# Designing a minibinder against a STAS/SEC14 domain-containing protein

The target is a STAS/SEC14 domain-containing protein from a Rhodospirillaceae bacterium.

Target sequence: MATTSFQIRIDLEVNCAFIRHIGQIGLAEVPESFDKILAHPKFRKGINILRDASEAVQPENYGYKFFQKDSPQRLAKYEQPFGNCKLAWVISNPREFAMVHQFTLARRLSEDTIERQPFKTIEAAKEWLNIPEDYEISYSE

Starting binder sequence: SLYEWFKENYSPEIVEEFEESAERFIEEEEEEYEEEGEGEFTEEEREEILDEMVFIFIIFFLN

Structure prediction before any mutation:
């Protein structure tokens, strides 16, 4: 049985907030992780974001009871607080990556200040975010 | 379904962009699915794919 959780780390040396999703990823965990980043003492507007979903799993159910509890409008509120930044998603599951890739090929939905891009590996995401190859991401704090 | 709920709760522009991308994904998957001439996804299979894709779309692109 998969459990849901996430860990965060902010490192201003590389101007990045790191989020690692563990277990089942749901609609609630994404905004909760952003809320924690925004409340974090090291948060600064314009910080980049690396979301590591490589070990996360999809929910087993997609029925509207899964979504009835969470309002879709809550998910759109983060653009202004974060400002202009890059958000890398690390998605190792080939099926999920293929779905995300199709959305990336479409025209962008808005003039969003957050530039979102998926990657298959942490290394590719780090390169895109200008994080040194030898930088080790740690969630021990 | 999650897809029907999505259509009722999001703007036509967002839904249209989702649908264009989802149809492209389905077409490409059906080509692979037909390696032995299996044919198109059933309506039930399409509904499951659309529900999964709505979840992915909301999580990665509308958040």
């Amino acid at each position: 049985m998969a459990t849901t959780s996430f860990q965060i780390r902010i490192d201003l040396e590389v101007n990045c907030a790191f989020i690692r999703h563990i277990g089942q990823i749901g609609l609630a965990e994404v905004p909760e992780s952003f809320d924690k980043i925004l409340a974090h003492p090291k948060f600064r507007k314009g910080i980049n974001i690396l979301r590591d979903a490589s070990e996360a799993v999809q929910p087993e159910n997609y029925g509207y009871k899964f979504f009835q509890k969470d309002s879709p409008q809550r998910l759109a509120k983060y653009e202004q607080p974060f400002g202009n930044c890059k958000l890398a998603w690390v998605i190792s599951n080939p099926r999920e990556f293929a779905m995300v890739h199709q959305f990336t090929l479409a025209r962008r939905l808005s003039e969003d200040t957050i530039e979102r891009q998926p990657f298959k590996t942490i290394e590719a995401a780090k390169e895109w975010l200008n994080i040194p190859e030898d930088y080790e991401i740690s969630y021990s704090e | 379904s999650l897809y029907e709920w999505f259509k009722e709760n999001y703007s036509p522009e967002i839904v249209e962009e989702f649908e264009e991308s989802a149809e492209r994904f389905i077409e490409e998957e059906e080509e692979e699915y037909e390696e032995e001439g299996e044919g198109e996804f059933t309506e039930e299979e399409r509904e499951e794919i659309l529900d999964e894709m709505v979840f992915i779309f909301i999580i990665f692109f509308l958040n």

All structures and binding outcomes here were predicted from modeled complexes, not measured.

## Trial 1

The binder changed Glu17 to Thr in helix 2, and Glu52 to Tyr and Ile59 to Phe in helix 3. On the target, Glu17 had touched Arg107 and Leu109, Glu52 had paired with Arg95, and Ile59 had nestled against Leu27, Val30 and Trp89.

The consequence was weaker predicted binding, and the starting design remained the baseline. No reliable pose emerged, leaving lost charge and added bulk as possible causes.

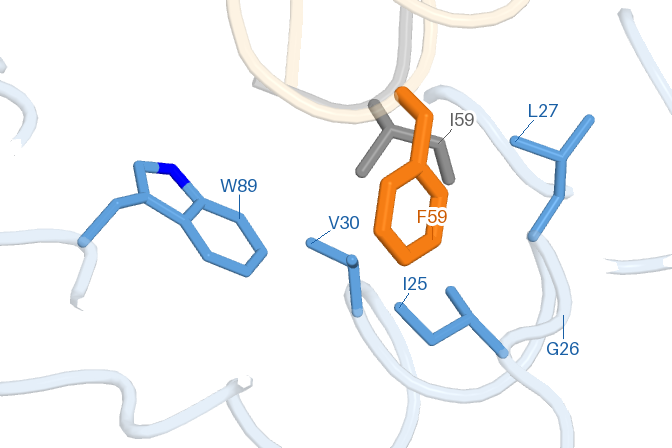
Ile59 to Phe near target Leu27, Val30 and Trp89, with the old side chain gray, the new one orange and target residues blue. Only one of the repeated predictions is pictured each time, with dashes for its possible hydrogen bonds; a bond that most other predictions lack is treated as absent in the text.

## Trial 2

The binder changed Leu2 to Asn and Asp51 to Gln. Leu2, in helix 1, had rested on target Tyr62 and Phe67, while Asp51, in helix 3, had only grazed Tyr62.

Predicted engagement fell, and neither substitution was kept. Asn2 hydrogen-bonded to the target backbone at Tyr62 and Tyr64, and Gln51 made no lasting contact. The new bonds may not have repaid the loss of a hydrophobic side chain beside aromatic rings.

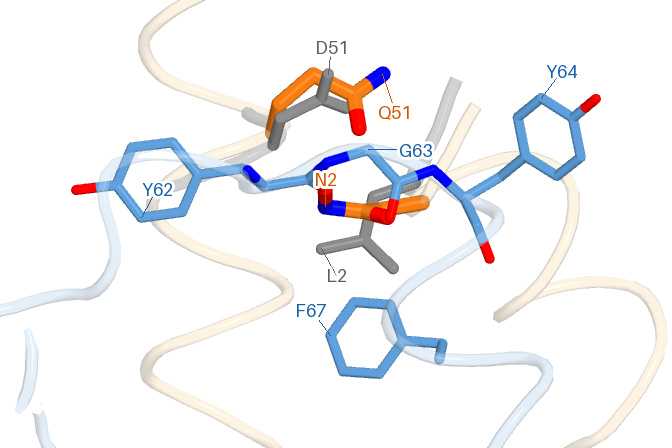
Leu2 to Asn and Asp51 to Gln, with target Tyr62, Tyr64 and Phe67.

## Trial 3

The binder changed Glu17 to Leu and Ile58 to Val. Glu17 had lain against target Arg107 and Leu109, and Ile58, in helix 3, against target Leu27 and Leu75.

Following these substitutions, predicted binding was essentially unaltered, and the baseline stood. Leu17 shifted to target Ala106, while the shorter Val58 retained Leu27. The lost contacts were apparently dispensable or offset.

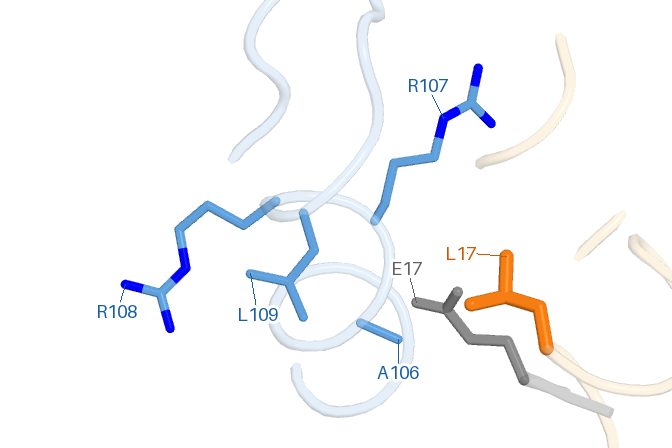
Glu17 to Leu, with target Ala106, Arg107 and Leu109.

## Trial 4

The binder changed Ile14 to Trp and Ile56 to Asp. Ile14, in helix 2, had no consistent target contact, whereas Ile56, in helix 3, sat against target Met99, Val100 and Phe103.

The result was much weaker predicted binding, and the pair was discarded. No dependable pose was found. Stripping water from a carboxylate to bury it in a hydrophobic patch was the likelier cost, although Trp14 could have contributed.

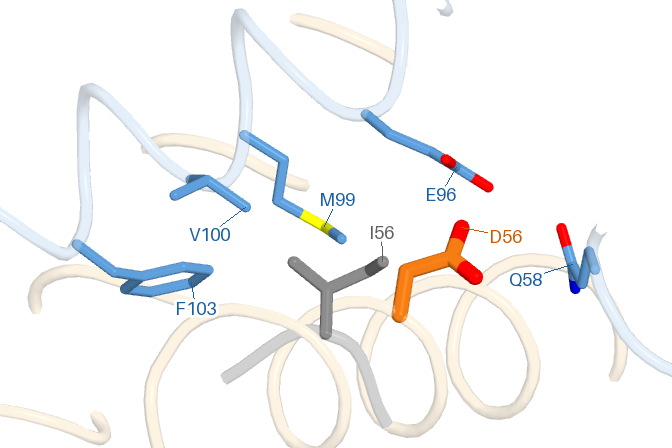
Ile56 to Asp, with target Met99, Val100 and Phe103.

## Trial 5

The binder changed Leu2 to Met, Arg24 to Thr and Phe60 to Pro. On the target, Leu2 had touched Tyr62 and Phe67, Arg24 had hydrogen-bonded to Gln102, and Phe60 had packed against Trp89, Ile91 and Val100.

Predicted engagement dropped far below the baseline, which was retained. The complex could not be modeled with confidence. Proline was the main suspect, since it removed an aromatic ring and could have distorted helix 3.

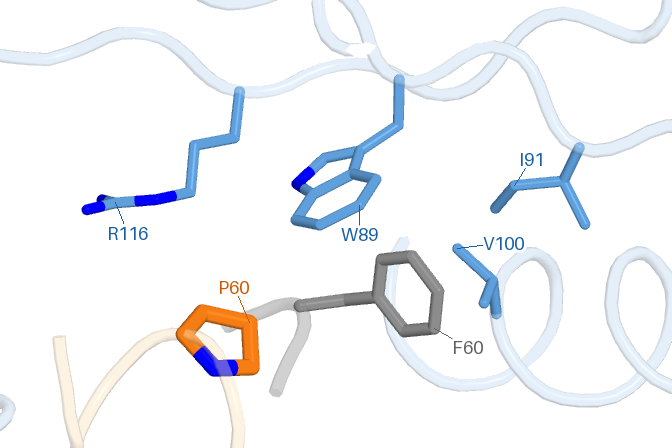
Phe60 to Pro, overlaid on the earlier pose, with target Trp89, Ile91 and Val100.

## Trial 6

The binder changed Arg24 to Gln, Glu52 to Tyr and Met53 to Trp. Arg24 had bonded to target Gln102, Glu52 to target Gln58 and Arg95, and Met53 had covered target Met99 and Phe103.

Afterward, predicted binding was reduced, and nothing was carried forward. Gln24 only brushed Gln102, Tyr52 hydrogen-bonded to target Glu96, and Trp53 moved off Phe103 toward Arg95. Binder Ile56 also lost Met99 and Phe103, suggesting that the large rings disturbed neighboring packing besides costing a salt bridge.

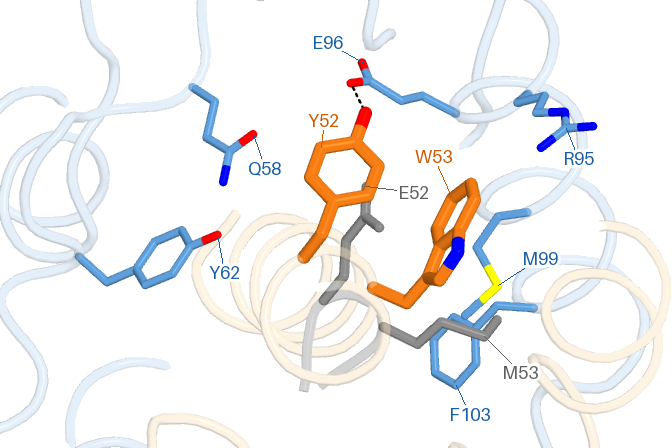
Glu52 to Tyr and Met53 to Trp, with target Arg95, Glu96, Met99 and Phe103.

## Trial 7

The binder changed Ser21 to Tyr and Phe25 to His in helix 2, and terminal Asn63 to Leu. On the target, Ser21 had touched Phe103, Phe25 had covered Ala98 and Met99, and Asn63 had met Val30, Leu75 and Arg116.

The substitutions weakened predicted binding and were dropped. Tyr21 added target Ala106, and Leu63 kept the old contacts. His25 traded hydrophobic packing for a hydrogen bond to target Gln102, plausibly a poor exchange.

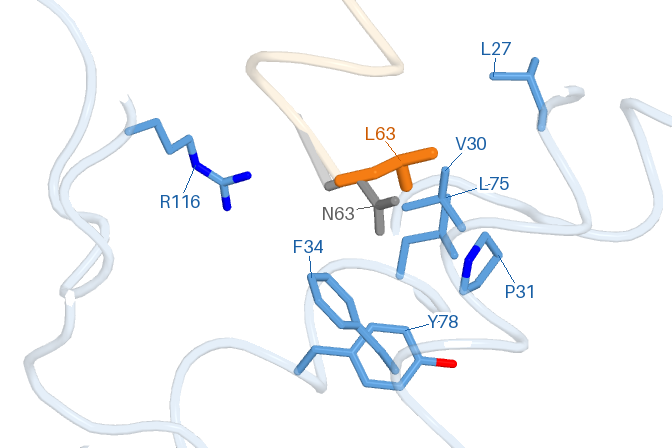
Asn63 to Leu, with target Val30, Leu75 and Arg116.

## Trial 8

The binder changed Phe55 to Lys in helix 3. The ring had contacted target Ile25, Gly26, Pro59, Tyr62 and Phe66.

Predicted engagement improved, and this variant became the baseline. Lys55 lay along target Gln58, Pro59 and Phe67 and hydrogen-bonded to the Pro59 backbone, while helix 1 shifted toward target Tyr64, Gln68 and Lys69. A flexible chain with a polar tip may have suited these target loops better than a rigid ring.

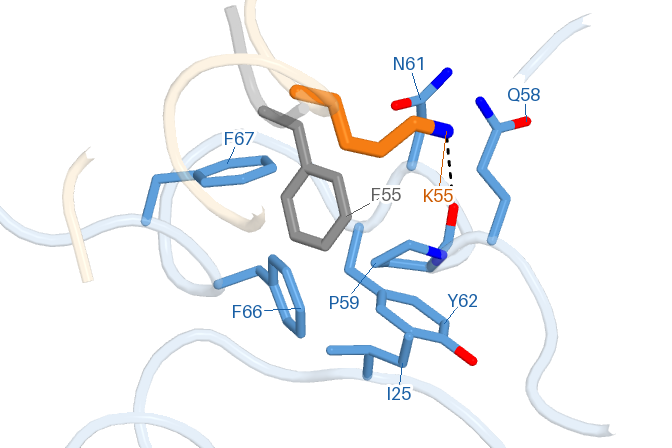
Phe55 to Lys, with target Gln58, Pro59, Tyr62 and Phe67.

## Trial 9

The binder changed Phe18 to Tyr in helix 2 and Phe57 to Met in helix 3. Both rings had leaned on target Phe103.

Following the change, predicted binding was reduced, so the baseline held. Both replacements still touched Phe103, and the contacts offered no clear explanation. A buried hydroxyl at 18 or a missing ring at 57 might have mattered.

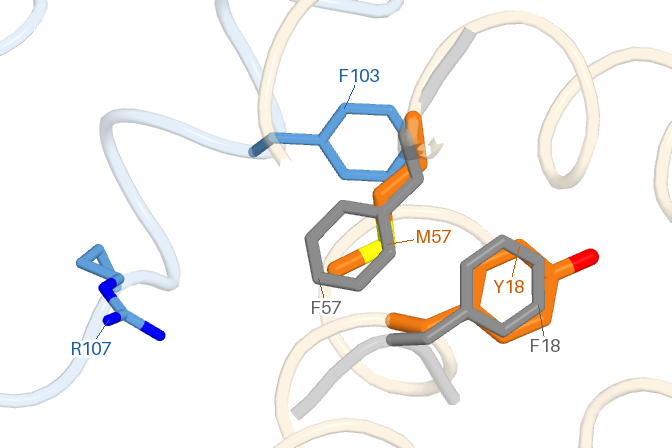
Phe57 to Met and Phe18 to Tyr, with target Phe103 and Arg107.

## Trial 10

The binder changed Glu17 to Asp, Ser21 to Gly and, in helix 3, Phe61 to Ile. On the target, Glu17 had paired with Arg107, Ser21 had touched Phe103, and Phe61 had spanned Val100, Phe103, Thr104, Arg107 and Arg116.

The consequence was stronger predicted binding, and all three entered the baseline. Asp17 preserved the salt bridge, Gly21 made only glancing contact, and Ile61 packed against Phe103 and Arg107. Smaller side chains perhaps let the binder settle more comfortably, though none could be credited individually.

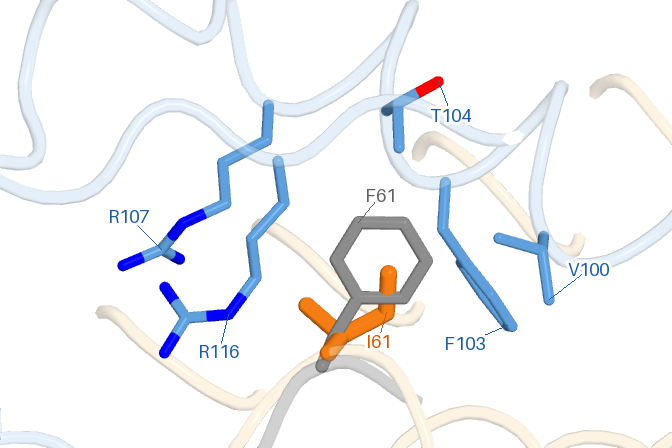
Phe61 to Ile, with target Val100, Phe103, Thr104 and Arg107.

## Trial 11

The binder changed Asp17 to Glu, Lys55 to Ala and Ile61 to Phe. On the target, Asp17 had paired with Arg107, Lys55 had touched Tyr62 and Phe67, and Ile61 had met Phe103 and Arg107.

Predicted engagement declined, and the baseline was kept. Glu17 and Ala55 retained those partners, while Phe61 added target Thr104 and Arg116. Binder Ile56 lost Phe103, possibly through crowding, but the cause was not isolated.

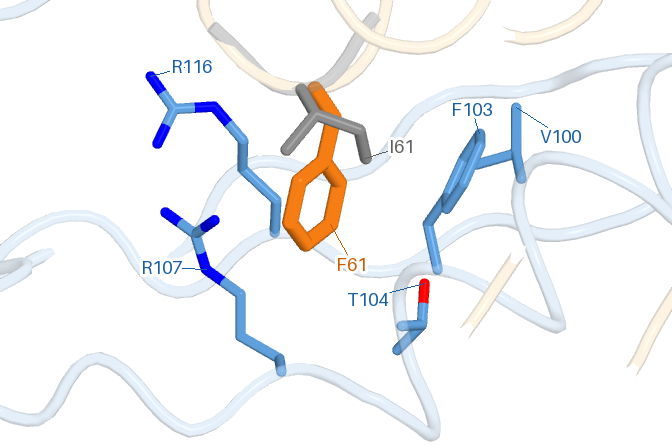
Ile61 to Phe, with target Phe103, Thr104, Arg107 and Arg116.

## Trial 12

The binder changed Glu28 to Met in helix 2, where the carboxylate had hydrogen-bonded to target Gln102.

With this substitution, predicted binding was about the same, and Glu28 stayed. Met28 packed against Gln102 instead, suggesting that the hydrogen bond was replaceable.

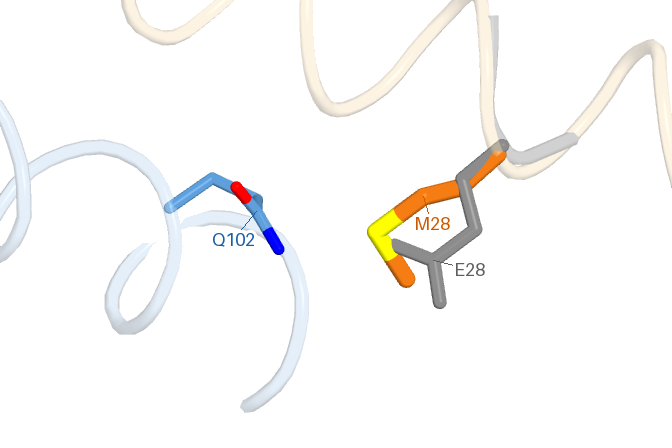
Glu28 to Met, with target Gln102.

## Trial 13

The binder changed Phe18 to His and Ile61 to Leu. Both had touched target Phe103, and Ile61 had also reached target Arg107.

The result was sharply weaker predicted binding, and the pair was discarded. No trustworthy pose remained. Polar histidine against Phe103 seemed more disruptive than exchanging aliphatic isomers, although Leu61 was never tested alone.

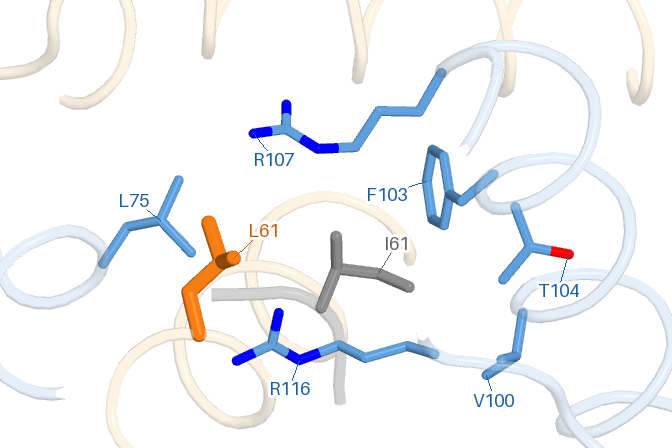
Ile61 to Leu, overlaid on the earlier pose, with target Phe103 and Arg107.

## Trial 14

The binder changed Tyr10 to Phe in the loop after helix 1, where the ring had rested on target Pro72.

Predicted engagement was comparable to the baseline, which kept Tyr10. Phe10 also rested on Pro72, so the hydroxyl appeared to contribute little.

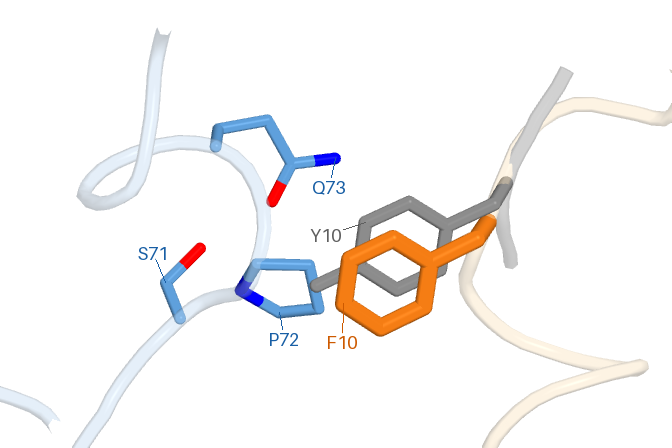
Tyr10 to Phe, with target Pro72.

## Trial 15

The binder changed Glu29 to Tyr in helix 2 and Glu52 to Trp. Glu29 had skimmed target Arg95, while Glu52 had formed a salt bridge with it and touched target Met99.

Following these substitutions, predicted binding was reduced, and neither was adopted. Both rings packed on Arg95, and Trp52 hydrogen-bonded to target Gln58. Packing probably could not replace charge pairing, consistent with the earlier Tyr52 variants.

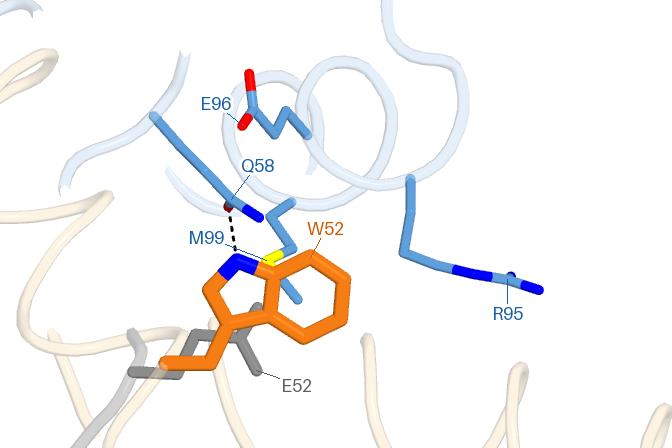
Glu52 to Trp, with target Gln58, Arg95 and Met99.

## Trial 16

The binder changed Asn9 to Glu in helix 1 and Phe57 to Tyr. Asn9 had scarcely reached target Pro72, and Phe57 had packed against target Phe103.

The pair strengthened predicted binding and joined the baseline. Glu9 had no stable target contact, whereas Tyr57 kept Phe103 and hydrogen-bonded to target Arg107. Adding a polar bond while preserving the ring was the likelier source of the gain.

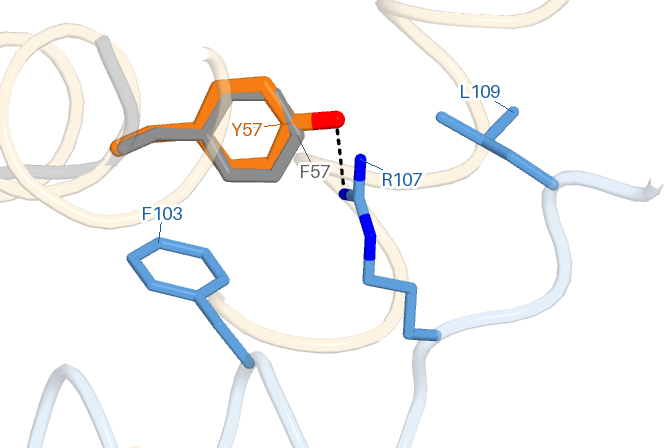
Phe57 to Tyr, with target Phe103 and Arg107.

## Trial 17

The binder changed Tyr57 to Gln and Ile58 to Leu. Tyr57 had engaged target Phe103 and Arg107, and Ile58 had touched target Phe67.

Predicted engagement fell steeply, leaving the baseline in place. Leu58 added target Leu27, and Gln57 still touched Phe103, but Arg107 lost its bonds to both position 57 and binder Asp17. Tyrosine may have been holding that arginine in position.

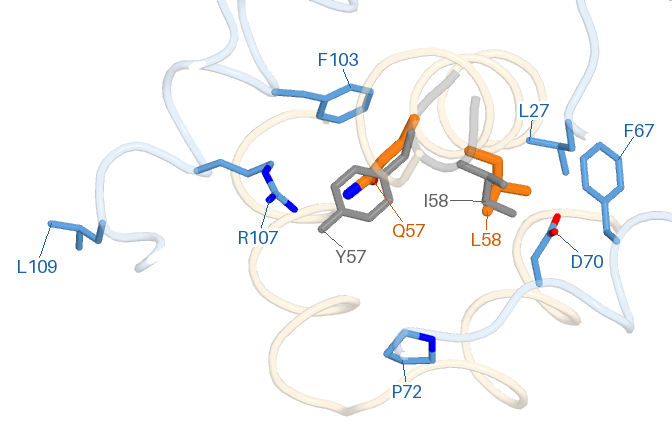
Ile58 to Leu and Tyr57 to Gln, with target Leu27, Phe67, Phe103 and Arg107.

## Trial 18

The binder changed Asp17 to Phe and Phe25 to Gly. On the target, Asp17 had bonded to Arg107 and the Arg108 backbone, and Phe25 had covered Ala98, Met99 and Gln102.

Afterward, predicted binding was greatly reduced, and both were rejected. Phe17 packed along target Arg107 to Leu109 without those bonds, binder Tyr57 lost its hydrogen bond, and Gly25 made almost no contact. Since uncharged Leu17 had been tolerated earlier, losing the Phe25 ring may have been a substantial part of the cost.

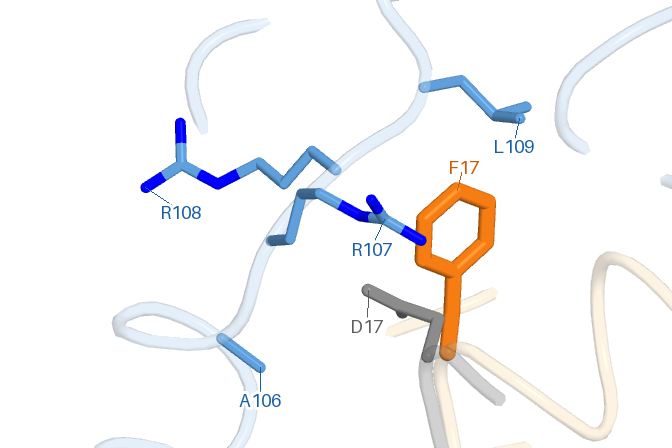
Asp17 to Phe, with target Arg107, Arg108 and Leu109.

## Trial 19

The binder changed Trp5 to Met in helix 1 and Ile61 to Met. Trp5 had contacted target Tyr64, Phe67 and Gln68. Ile61 had packed on target Phe103 and Arg107, with a backbone hydrogen bond to target Arg116.

The consequence was stronger predicted binding, and both were kept. Met5 touched Phe67, now joined by binder Phe6 and Tyr10. Met61 retained its packing, and its backbone bond switched to Arg107. Flexible side chains may have eased the fit at either site.

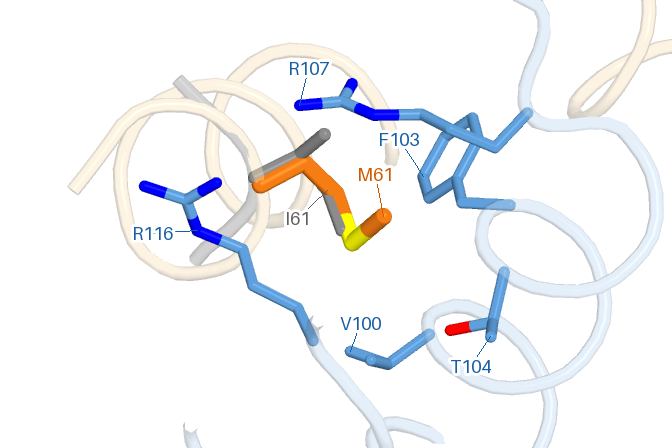
Ile61 to Met, with target Phe103, Arg107 and Arg116.

## The final design and the target's preferences

Trial 19 gave the best design overall, with a confidently modeled interface and far better predicted binding than the start. It carried the substitutions Met5, Glu9, Asp17, Gly21, Lys55, Tyr57 and Met61.

Final binder sequence: SLYEMFKEEYSPEIVEDFEEGAERFIEEEEEEYEEEGEGEFTEEEREEILDEMVKIYIIFMLN

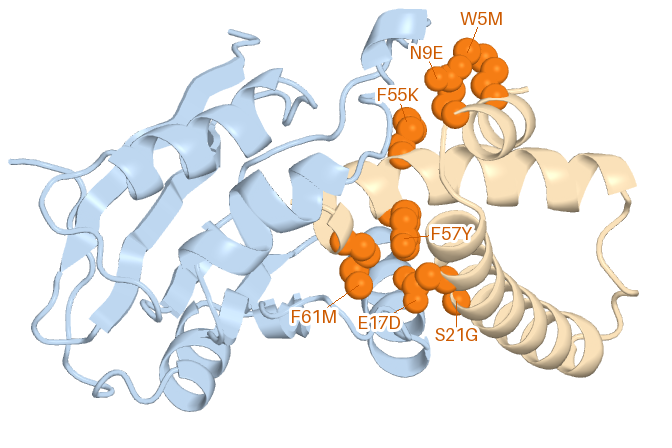
The final complex, with the target pale blue, the binder pale orange and side chains that differ from the start as orange spheres.

The predictions favored hydrophobic coverage of the target helix bearing Met99 and Phe103, supplied by binder Phe18, Phe25, Met53, Ile56, Tyr57 and Met61. Binder Phe60 filled the neighboring site at target Trp89, Ile91 and Val100, while Leu2, Met5, Phe6 and Tyr10 gathered around target Phe67.

Around this core, they favored acidic binder residues facing target arginines, notably Glu52 at Arg95 and Asp17 at Arg107, with the Tyr57 hydroxyl also reaching Arg107. Lysine was preferred to phenylalanine at binder position 55, the only gain traced to a single substitution. Positions 10 and 28 tolerated the changes tried.

The predictions argued against charge at binder position 56, proline at 60, more polar residues at 18, large rings at 52, and losing the ring at 25 or 57. These warnings came from combined substitutions and remained inferences.